The target is a lipocalin-like domain-containing protein from Flavobacteriales, possibly just one domain of it. Its binding site is built mainly from strands and loops, with aromatic and aliphatic side chains set among polar and positively charged ones.

Target sequence: MKNFFKKFRLFLLLVTVISFTNCEDSNEVVSSELTIQQKVALLEESQWLLKGFEDRVMHTFKDSKQFTYYGTNNVFEENPIPGALNFTIEGNLITIDYNFGNINSYELTFSCNNSIVEFSQNGAVVKTLYKRGSNFQQCL

Starting minibinder, 85 residues: MDAKLKALIIKQLTEQLSNYGFKPISEDFTPIDKDSPDDDAQIYKYEFENDKGKIAIVYFALDEKSNLVEMTFYLKNLEEEEEEQ

The predicted pose of the binder on its target:
């Protein structure tokens, strides 16, 4: 079946217009005060370690794509695995297309000076990422 | 990995990807880091192929208690008809 669903322009409608005018003083911004665009901007600014795999799974977010780097003992491959995952913003959620009909939408909650981000579905945390190079352990 | 858990994962992945014409290439998972201790969290890959030779790769991460933490599917870009001249 070559008529797979390679639908690459399903949702390219997002303009990343950043509506935050002044984040001058507070590094302790409560997640409920951030727009989804600001939350995605936070994702894009850092490298993120997968909880439980901090030394061997790293994600980055750029150009509406999530990238995955595998590593060993905190040494990550220079290039991500092929096939970055497309993401979009839908309402107040980030929606990630994991391919093969696996499309998931998440609420994002940042904590610990934006060094921890939780991905939630229906009020339940399903994935947690840690900002690489931060002292996220102090909040665990 | 427990053989019962392995069979369950293979069954579920095969069922899902068969809807897209993919079949597994092998009977076992390939750990990404073969030097990682078996009693630690593990990352595996499992490859599928369709009748046109396209390869789909599933990466999944299991913690030390064999709980699924993350699963990602990607279609390997072969140099065939996916790219028009």
């Amino acid at each position: 079946m070559k008529n797979f669903f390679k639908k690459f322009r399903l949702f390219l409608l997002l303009v990343t217009v950043i509506s935050f005018t002044n984040c001058e003083d507070s590094n302790e911004v409560v997640s409920s005060e951030l727009t989804i665009q600001q939350k995605v901007a936070l994702l894009e600014e850092s490298q993120w370690l997968l909880k439980g795999f901090e030394d061997r799974v790293m994600h980055t977010f750029k150009d509406s794509k999530q990238f995955t780097y595998y590593g060993t003992n905190n040494v990550f491959e220079e290039n991500p695995i092929p096939g970055a995952l497309n993401f979009t913003i839908e309402g107040n959620l980030i929606t990630i297309d994991y391919n093969f009909g696996n499309i998931n939408s998440y609420e994002l909650t940042f904590s610990c000076n934006n060094s921890i981000v939780e991905f939630s579905q229906n009020g339940a945390v399903v994935k947690t990422l840690y900002k690489r190079g931060s002292n996220f352990q102090q909040c665990l | 990995m427990d053989a019962k858990l392995k069979a369950l994962i293979i069954k579920q992945l095969t069922e899902q990807l068969s809807n897209y014409g993919f079949k597994p290439i092998s009977e076992d998972f390939t750990p990404i880091d073969k030097d990682s201790p078996d009693d630690d969290a593990q990352i595996y890959k499992y490859e599928f192929e369709n009748d046109k030779g396209k390869i789909a790769i599933v990466y999944f991460a299991l913690d030390e208690k064999s709980n699924l933490v993350e699963m990602t599917f990607y279609l390997k870009n072969l140099e065939e008809e996916e790219e028009e001249q």

The site includes target Phe53, Arg56, Ile81 and Phe100 in loops, and Leu50, His59, Tyr70 and Lys127 on strands. The binder meets it with its first helix, three strands and several loops. All structures here are computed, and each outcome is a prediction drawn from a modelled interface, not a measurement. Every variant makes substitutions in the parent, the best binder so far, and is compared with it.

Q: What happens on changing valine 69 to isoleucine, in the binder's third strand?

A: The modelled interaction gets weaker, so the parent stays. Both side chains rest against target Phe53, but the binder shifts position. Isoleucine is one carbon larger and may need more room, though the contact itself does not explain the loss.

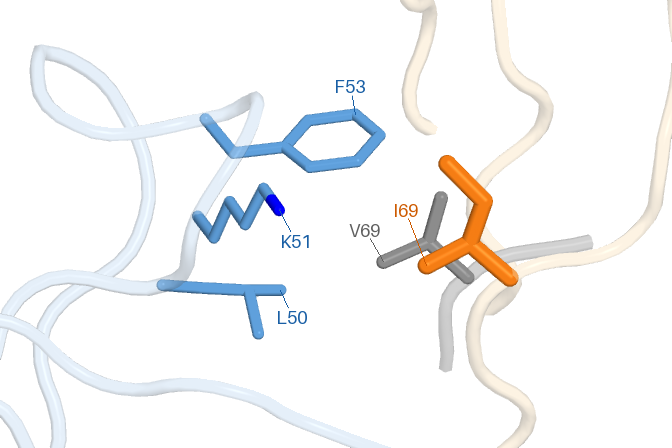
Valine 69 to isoleucine near target Leu50, Lys51 and Phe53, with the old side chain gray, the new one orange and target residues blue. Dashes in these pictures mark polar contacts in a single prediction; the text goes by what most predictions agree on, which may be fewer bonds.

Q: How about asparagine 50 to valine in the first strand, with aspartate 63 to phenylalanine in the second?

A: The pair is predicted to be strongly deleterious. In the parent, Asn50 has no lasting contact and Asp63 only grazes target Phe53. With both made hydrophobic, the binder cannot be placed reliably, and those sparse contacts do not say why.

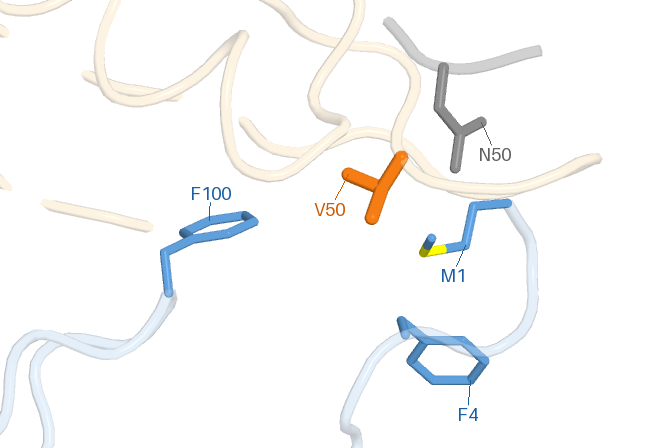
Asparagine 50 to valine, overlaid on the parent's pose, with target Met1, Phe4 and Phe100.

Q: What follows from tyrosine 20 to aspartate in the first helix and tyrosine 74 to leucine in the third strand?

A: This variant scores far below the parent. Binder Tyr20 lies against target Phe100 and hydrogen-bonds to the backbone of Phe100 and Gly101; the short, charged aspartate does neither. Position 74 trades target Gly83 for Pro82. The binder moves, and its Gln16 and Glu70 lose polar contacts. Removing the ring at 20 is a plausible cause, but is not tested alone.

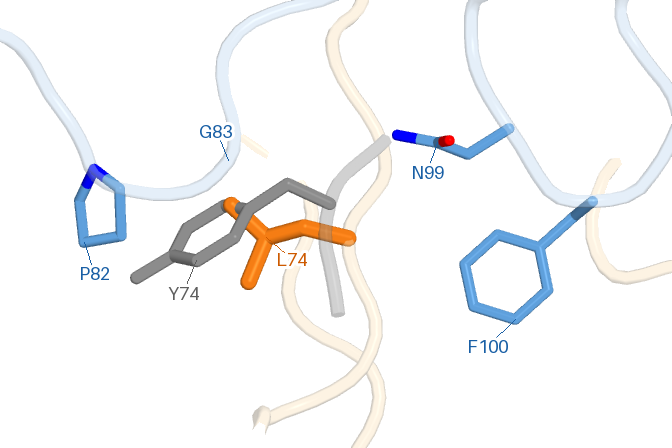
Tyrosine 74 to leucine, with target Pro82, Gly83, Asn99 and Phe100.

Q: Suppose the first helix takes glutamine 16 to threonine and tyrosine 20 to asparagine?

A: The predicted effect is negative. Binder Gln16 hydrogen-bonds to target Asn102, which the shorter threonine hardly reaches. Asn20 still meets target Phe100 but lacks tyrosine's backbone bonds. In the shifted pose, binder Ala56 and Phe73 part from target Phe100 and Asn102, respectively. This helix seems to need long side chains.

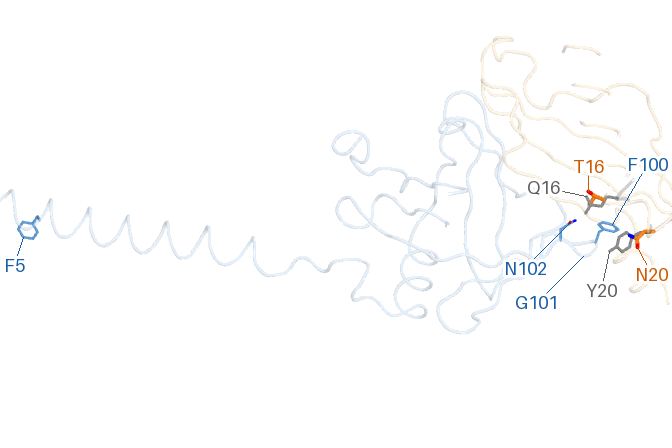
Glutamine 16 to threonine and tyrosine 20 to asparagine, near target Phe100, Gly101 and Asn102.

Q: What of alanine 41 to glutamate in a loop, alanine 56 to isoleucine in the second strand and glutamate 82 to aspartate in the second helix?

A: The modelled interaction gets much weaker, and no dependable pose emerges. In the parent, Ala41 sits against target Phe53 and bonds through its backbone to Arg56, while Ala56 touches target Phe100 and Glu82 has no steady partner. Larger side chains may not fit where the alanines sit.

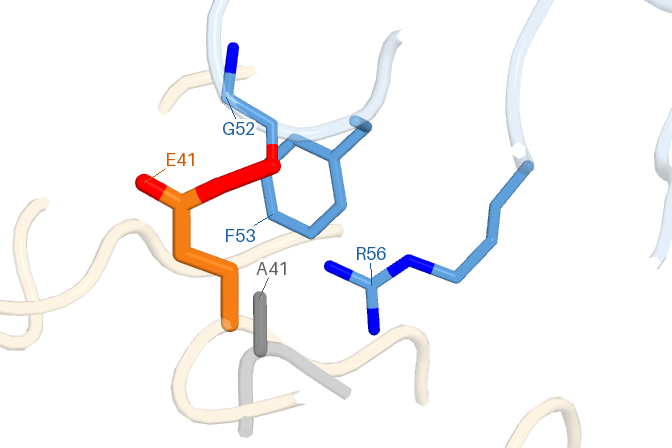
Alanine 41 to glutamate, with target Gly52, Phe53 and Arg56.

Q: How does glutamate 83 to leucine, in the second helix, fare?

A: It is predicted to be beneficial, and this variant becomes the parent. Neither residue holds a contact with the target, although binder Phe73 now also lies against target Tyr98. Any benefit of swapping this charge for a hydrophobic group is presumably indirect.

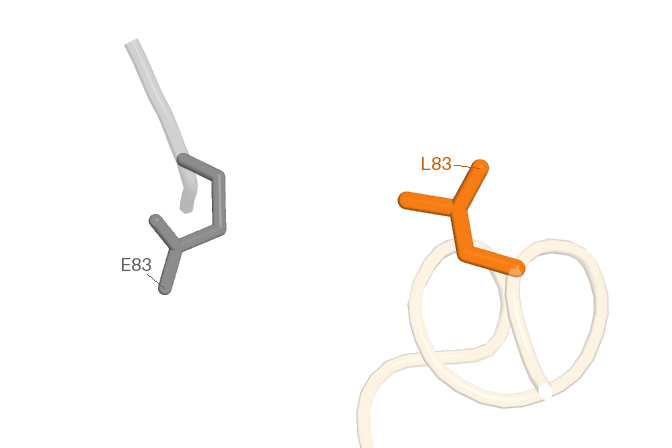
Glutamate 83 to leucine, with the old binder overlaid on the new pose and no target residue near enough to draw.

Q: What comes of isoleucine 43 to leucine in the first strand, plus leucine 62 to tyrosine in the second?

A: The predicted effect is strongly negative. Binder Ile43 spans target Phe53, Arg56, Val57 and Tyr70, whereas leucine keeps only Phe53 and Val57. Position 62 just brushes target Phe53 either way. Leucine is the same size as isoleucine but branches farther from the backbone, so shape may matter here, though the tyrosine could also contribute.

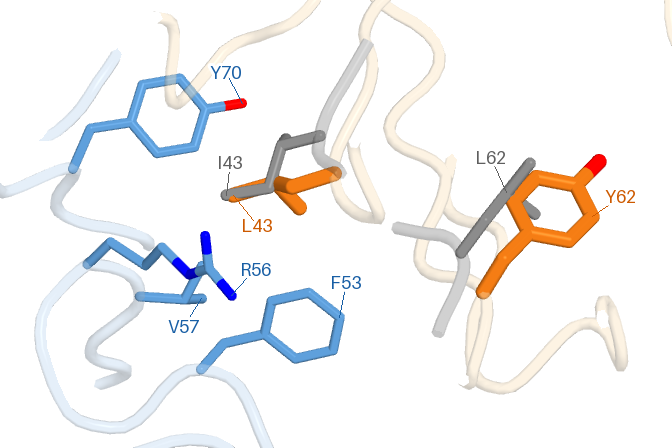
Isoleucine 43 to leucine and leucine 62 to tyrosine, with target Phe53, Arg56, Val57 and Tyr70.

Q: And phenylalanine 22 to tyrosine in a loop, with phenylalanine 73 to leucine in the third strand?

A: The variant scores below the parent. Both new residues still touch target Phe100, and Leu73 keeps the backbone bond to target Asn99, but it loses a backbone bond with Tyr98 and contact with Asn102. As the binder resettles, its Leu8 reaches target Phe4, while its Gln16, Ser36 and Glu70 lose hydrogen bonds. The ring at 73 may help hold the strand in place.

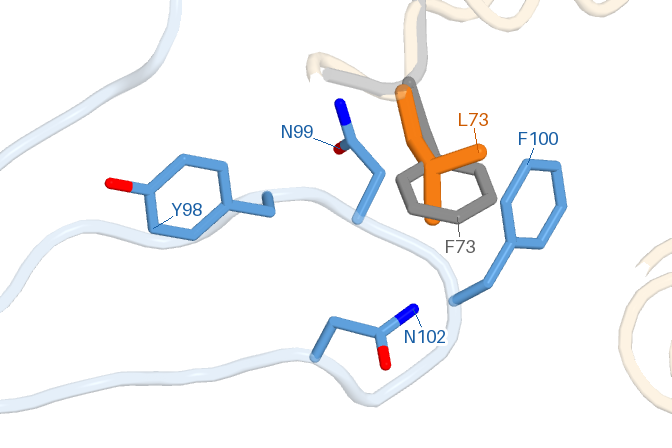
Phenylalanine 73 to leucine, the old binder overlaid on the new pose, with target Tyr98, Asn99, Phe100 and Asn102.

Q: What if alanine 56 to valine, in the second strand, accompanies glutamate 70 to arginine in the third?

A: The combination is predicted to be highly deleterious, leaving the binder's placement uncertain. The parent's Glu70 rests on target Leu50, hydrogen-bonds to His59 and forms a salt bridge with Lys127. Arginine would probably repel that lysine, and valine may add crowding at target Phe100.

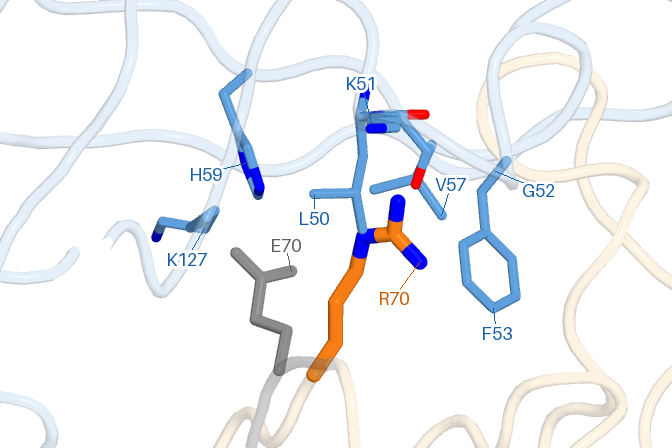
Glutamate 70 to arginine, overlaid on the parent's pose, near target Leu50, His59 and Lys127.

Q: How does phenylalanine 22 to tyrosine do alongside tyrosine 74 to glutamine?

A: The modelled interaction gets stronger, and both substitutions are carried forward. Tyr22 keeps a ring against target Phe100. Position 74 moves from target Pro82 and Gly83 to Ile81, and in the adjusted pose binder Leu75 meets target Asn99 and binder Lys76 meets target Pro82. Flexible glutamine may let the strand settle closer, but neither substitution can claim the gain alone.

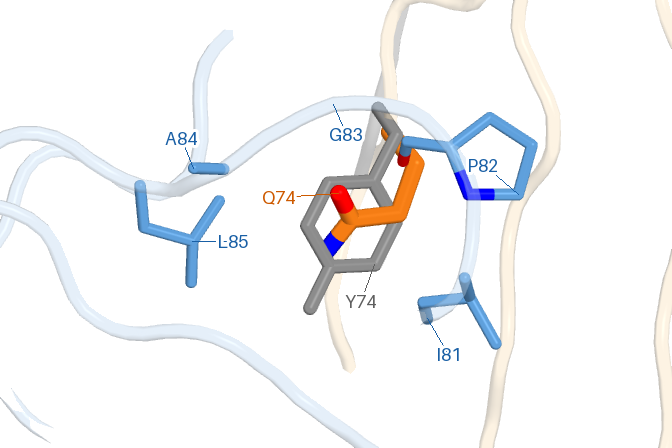
Tyrosine 74 to glutamine, the old binder overlaid on the new pose, with target Ile81 through Leu85.

Q: What results from isoleucine 9 to valine and leucine 13 to threonine in the first helix, together with glutamate 70 to leucine?

A: This scores far below the parent. Leucine cannot reproduce glutamate's bonds to target His59 and Lys127, a likely cost. The binder shifts, so that Leu70 only skims target Leu12 and Thr16, and binder Tyr20 loses its bond to target Gly101. Of the two helix positions, previously without steady contacts, only Thr13 finds a partner, target Leu12.

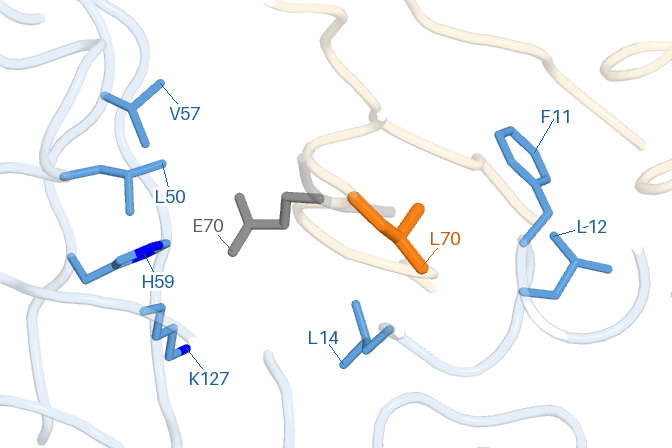
Glutamate 70 to leucine, with target Leu12, Leu50, His59 and Lys127.

Q: What does tyrosine 22 to methionine do by itself?

A: The modelled interaction becomes much weaker. Contact with target Phe100 disappears at this position, and binder Glu70 loses its bond to target His59. Methionine is hydrophobic, but its flexible chain apparently cannot replace a flat ring against another ring.

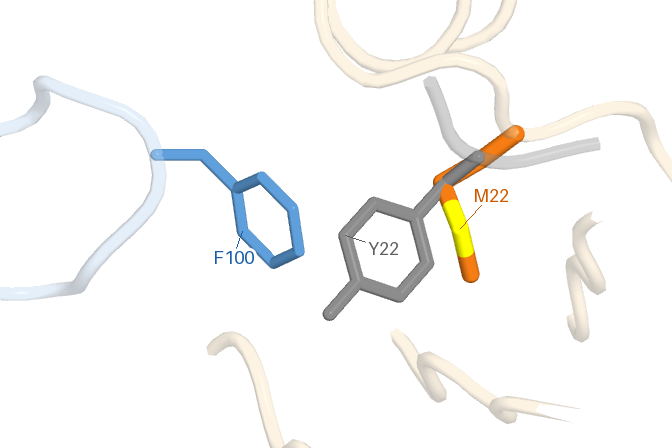
Tyrosine 22 to methionine, with target Phe100.

Q: And tyrosine 22 to methionine combined with threonine 72 to leucine in the third strand?

A: The predicted effect is strongly negative, with no trustworthy pose. The parent's Thr72 lightly touches target Leu85 and Tyr98. A bigger hydrophobic residue there evidently does not make up for losing the ring at 22.

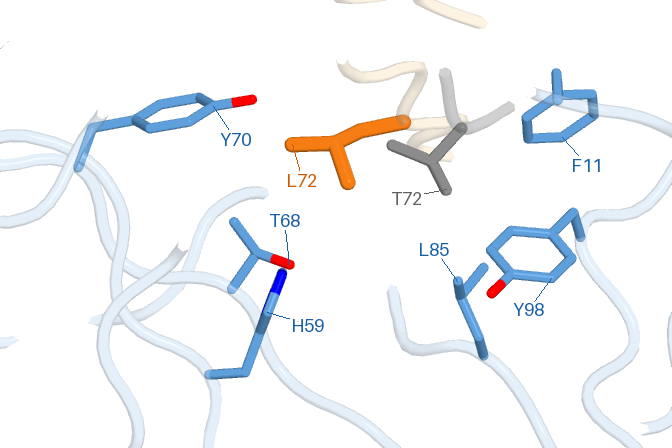
Threonine 72 to leucine, overlaid on the parent's pose, near target Tyr70, Leu85 and Tyr98.

Q: What about tyrosine 22 to phenylalanine, alanine 61 to isoleucine in the second strand, and glutamate 70 to aspartate?

A: Together they are predicted to be very deleterious. Phe22 retains contact with target Phe100. Asp70 keeps the charge but appears too short to bond with target His59 and Lys127. Ile61 extends from target Phe53 to Val57, perhaps displacing binder Ala41 and Ile43, which both leave Phe53. Target Arg56 now bonds to binder Gln42 instead of Ala41.

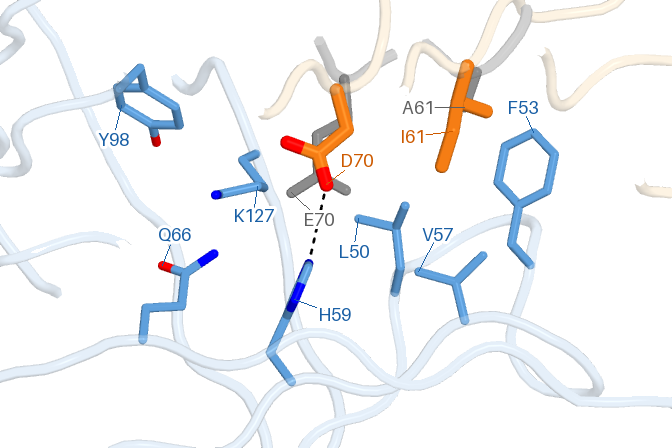
Glutamate 70 to aspartate and alanine 61 to isoleucine, near target Phe53, Val57, His59 and Lys127.

Q: How do aspartate 33 to glutamate, in a loop, and leucine 62 to alanine turn out?

A: The variant scores far below the parent. Position 33 has no stable contact in either form, position 62 stays at the fringe of target Phe53, and binder Lys76 loses target Pro82. These small differences leave so large a drop unexplained.

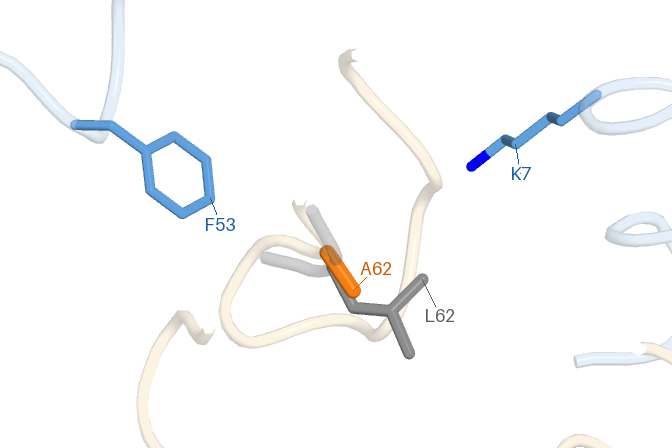
Leucine 62 to alanine, with target Lys7 and Phe53.

Q: What is the effect of serine 36 to isoleucine in a loop, alanine 61 to serine and valine 69 to isoleucine?

A: The predicted effect is positive, and all three are kept. Ile36 gains a glancing contact with target Arg56, Ser61 stays against target Phe53, and Ile69 covers target Leu50 and Phe53 as valine does. Binder Gln74 adds a hydrogen bond to the backbone of target Pro82. Isoleucine 69 alone is unfavorable in the starting design, so either its effect depends on context or its companions outweigh it.

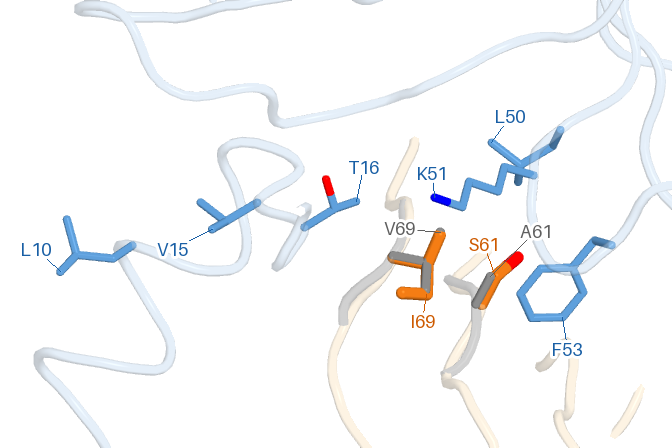
Valine 69 to isoleucine and alanine 61 to serine, near target Leu50, Lys51 and Phe53.

This last variant is the best overall, scoring far above the start with a confidently predicted interface. It carries Tyr22, Ile36, Ser61, Ile69, Gln74 and Leu83.

Final sequence: MDAKLKALIIKQLTEQLSNYGYKPISEDFTPIDKDIPDDDAQIYKYEFENDKGKIAIVYFSLDEKSNLIEMTFQLKNLEEEELEQ

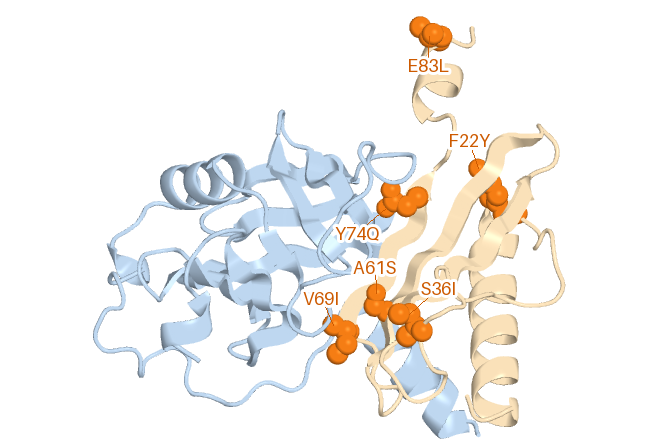
The final complex, with the target pale blue, the binder pale orange and side chains that differ from the start as orange spheres.

The predictions favor a binder that surrounds target Phe100 with aromatic rings at positions 20, 22 and 73, with the clearest evidence at 22. Binder Tyr20 also bonds to the target backbone, and Gln16 reaches target Asn102. Around target Phe53, they favor isoleucine at binder position 43, small residues at 41 and 61, and a branched aliphatic residue at 69. Glutamate at 70 has the charge and length for target His59 and Lys127, while glutamine at 74 suits the backbone of target Pro82 and Gly83.

The changes to avoid, mostly inferred from combined substitutions, are removing those rings, enlarging binder positions 41 or 56, putting a bulky residue at 61, replacing Ile43 or Leu62, and shortening, neutralizing or reversing the charge of Glu70.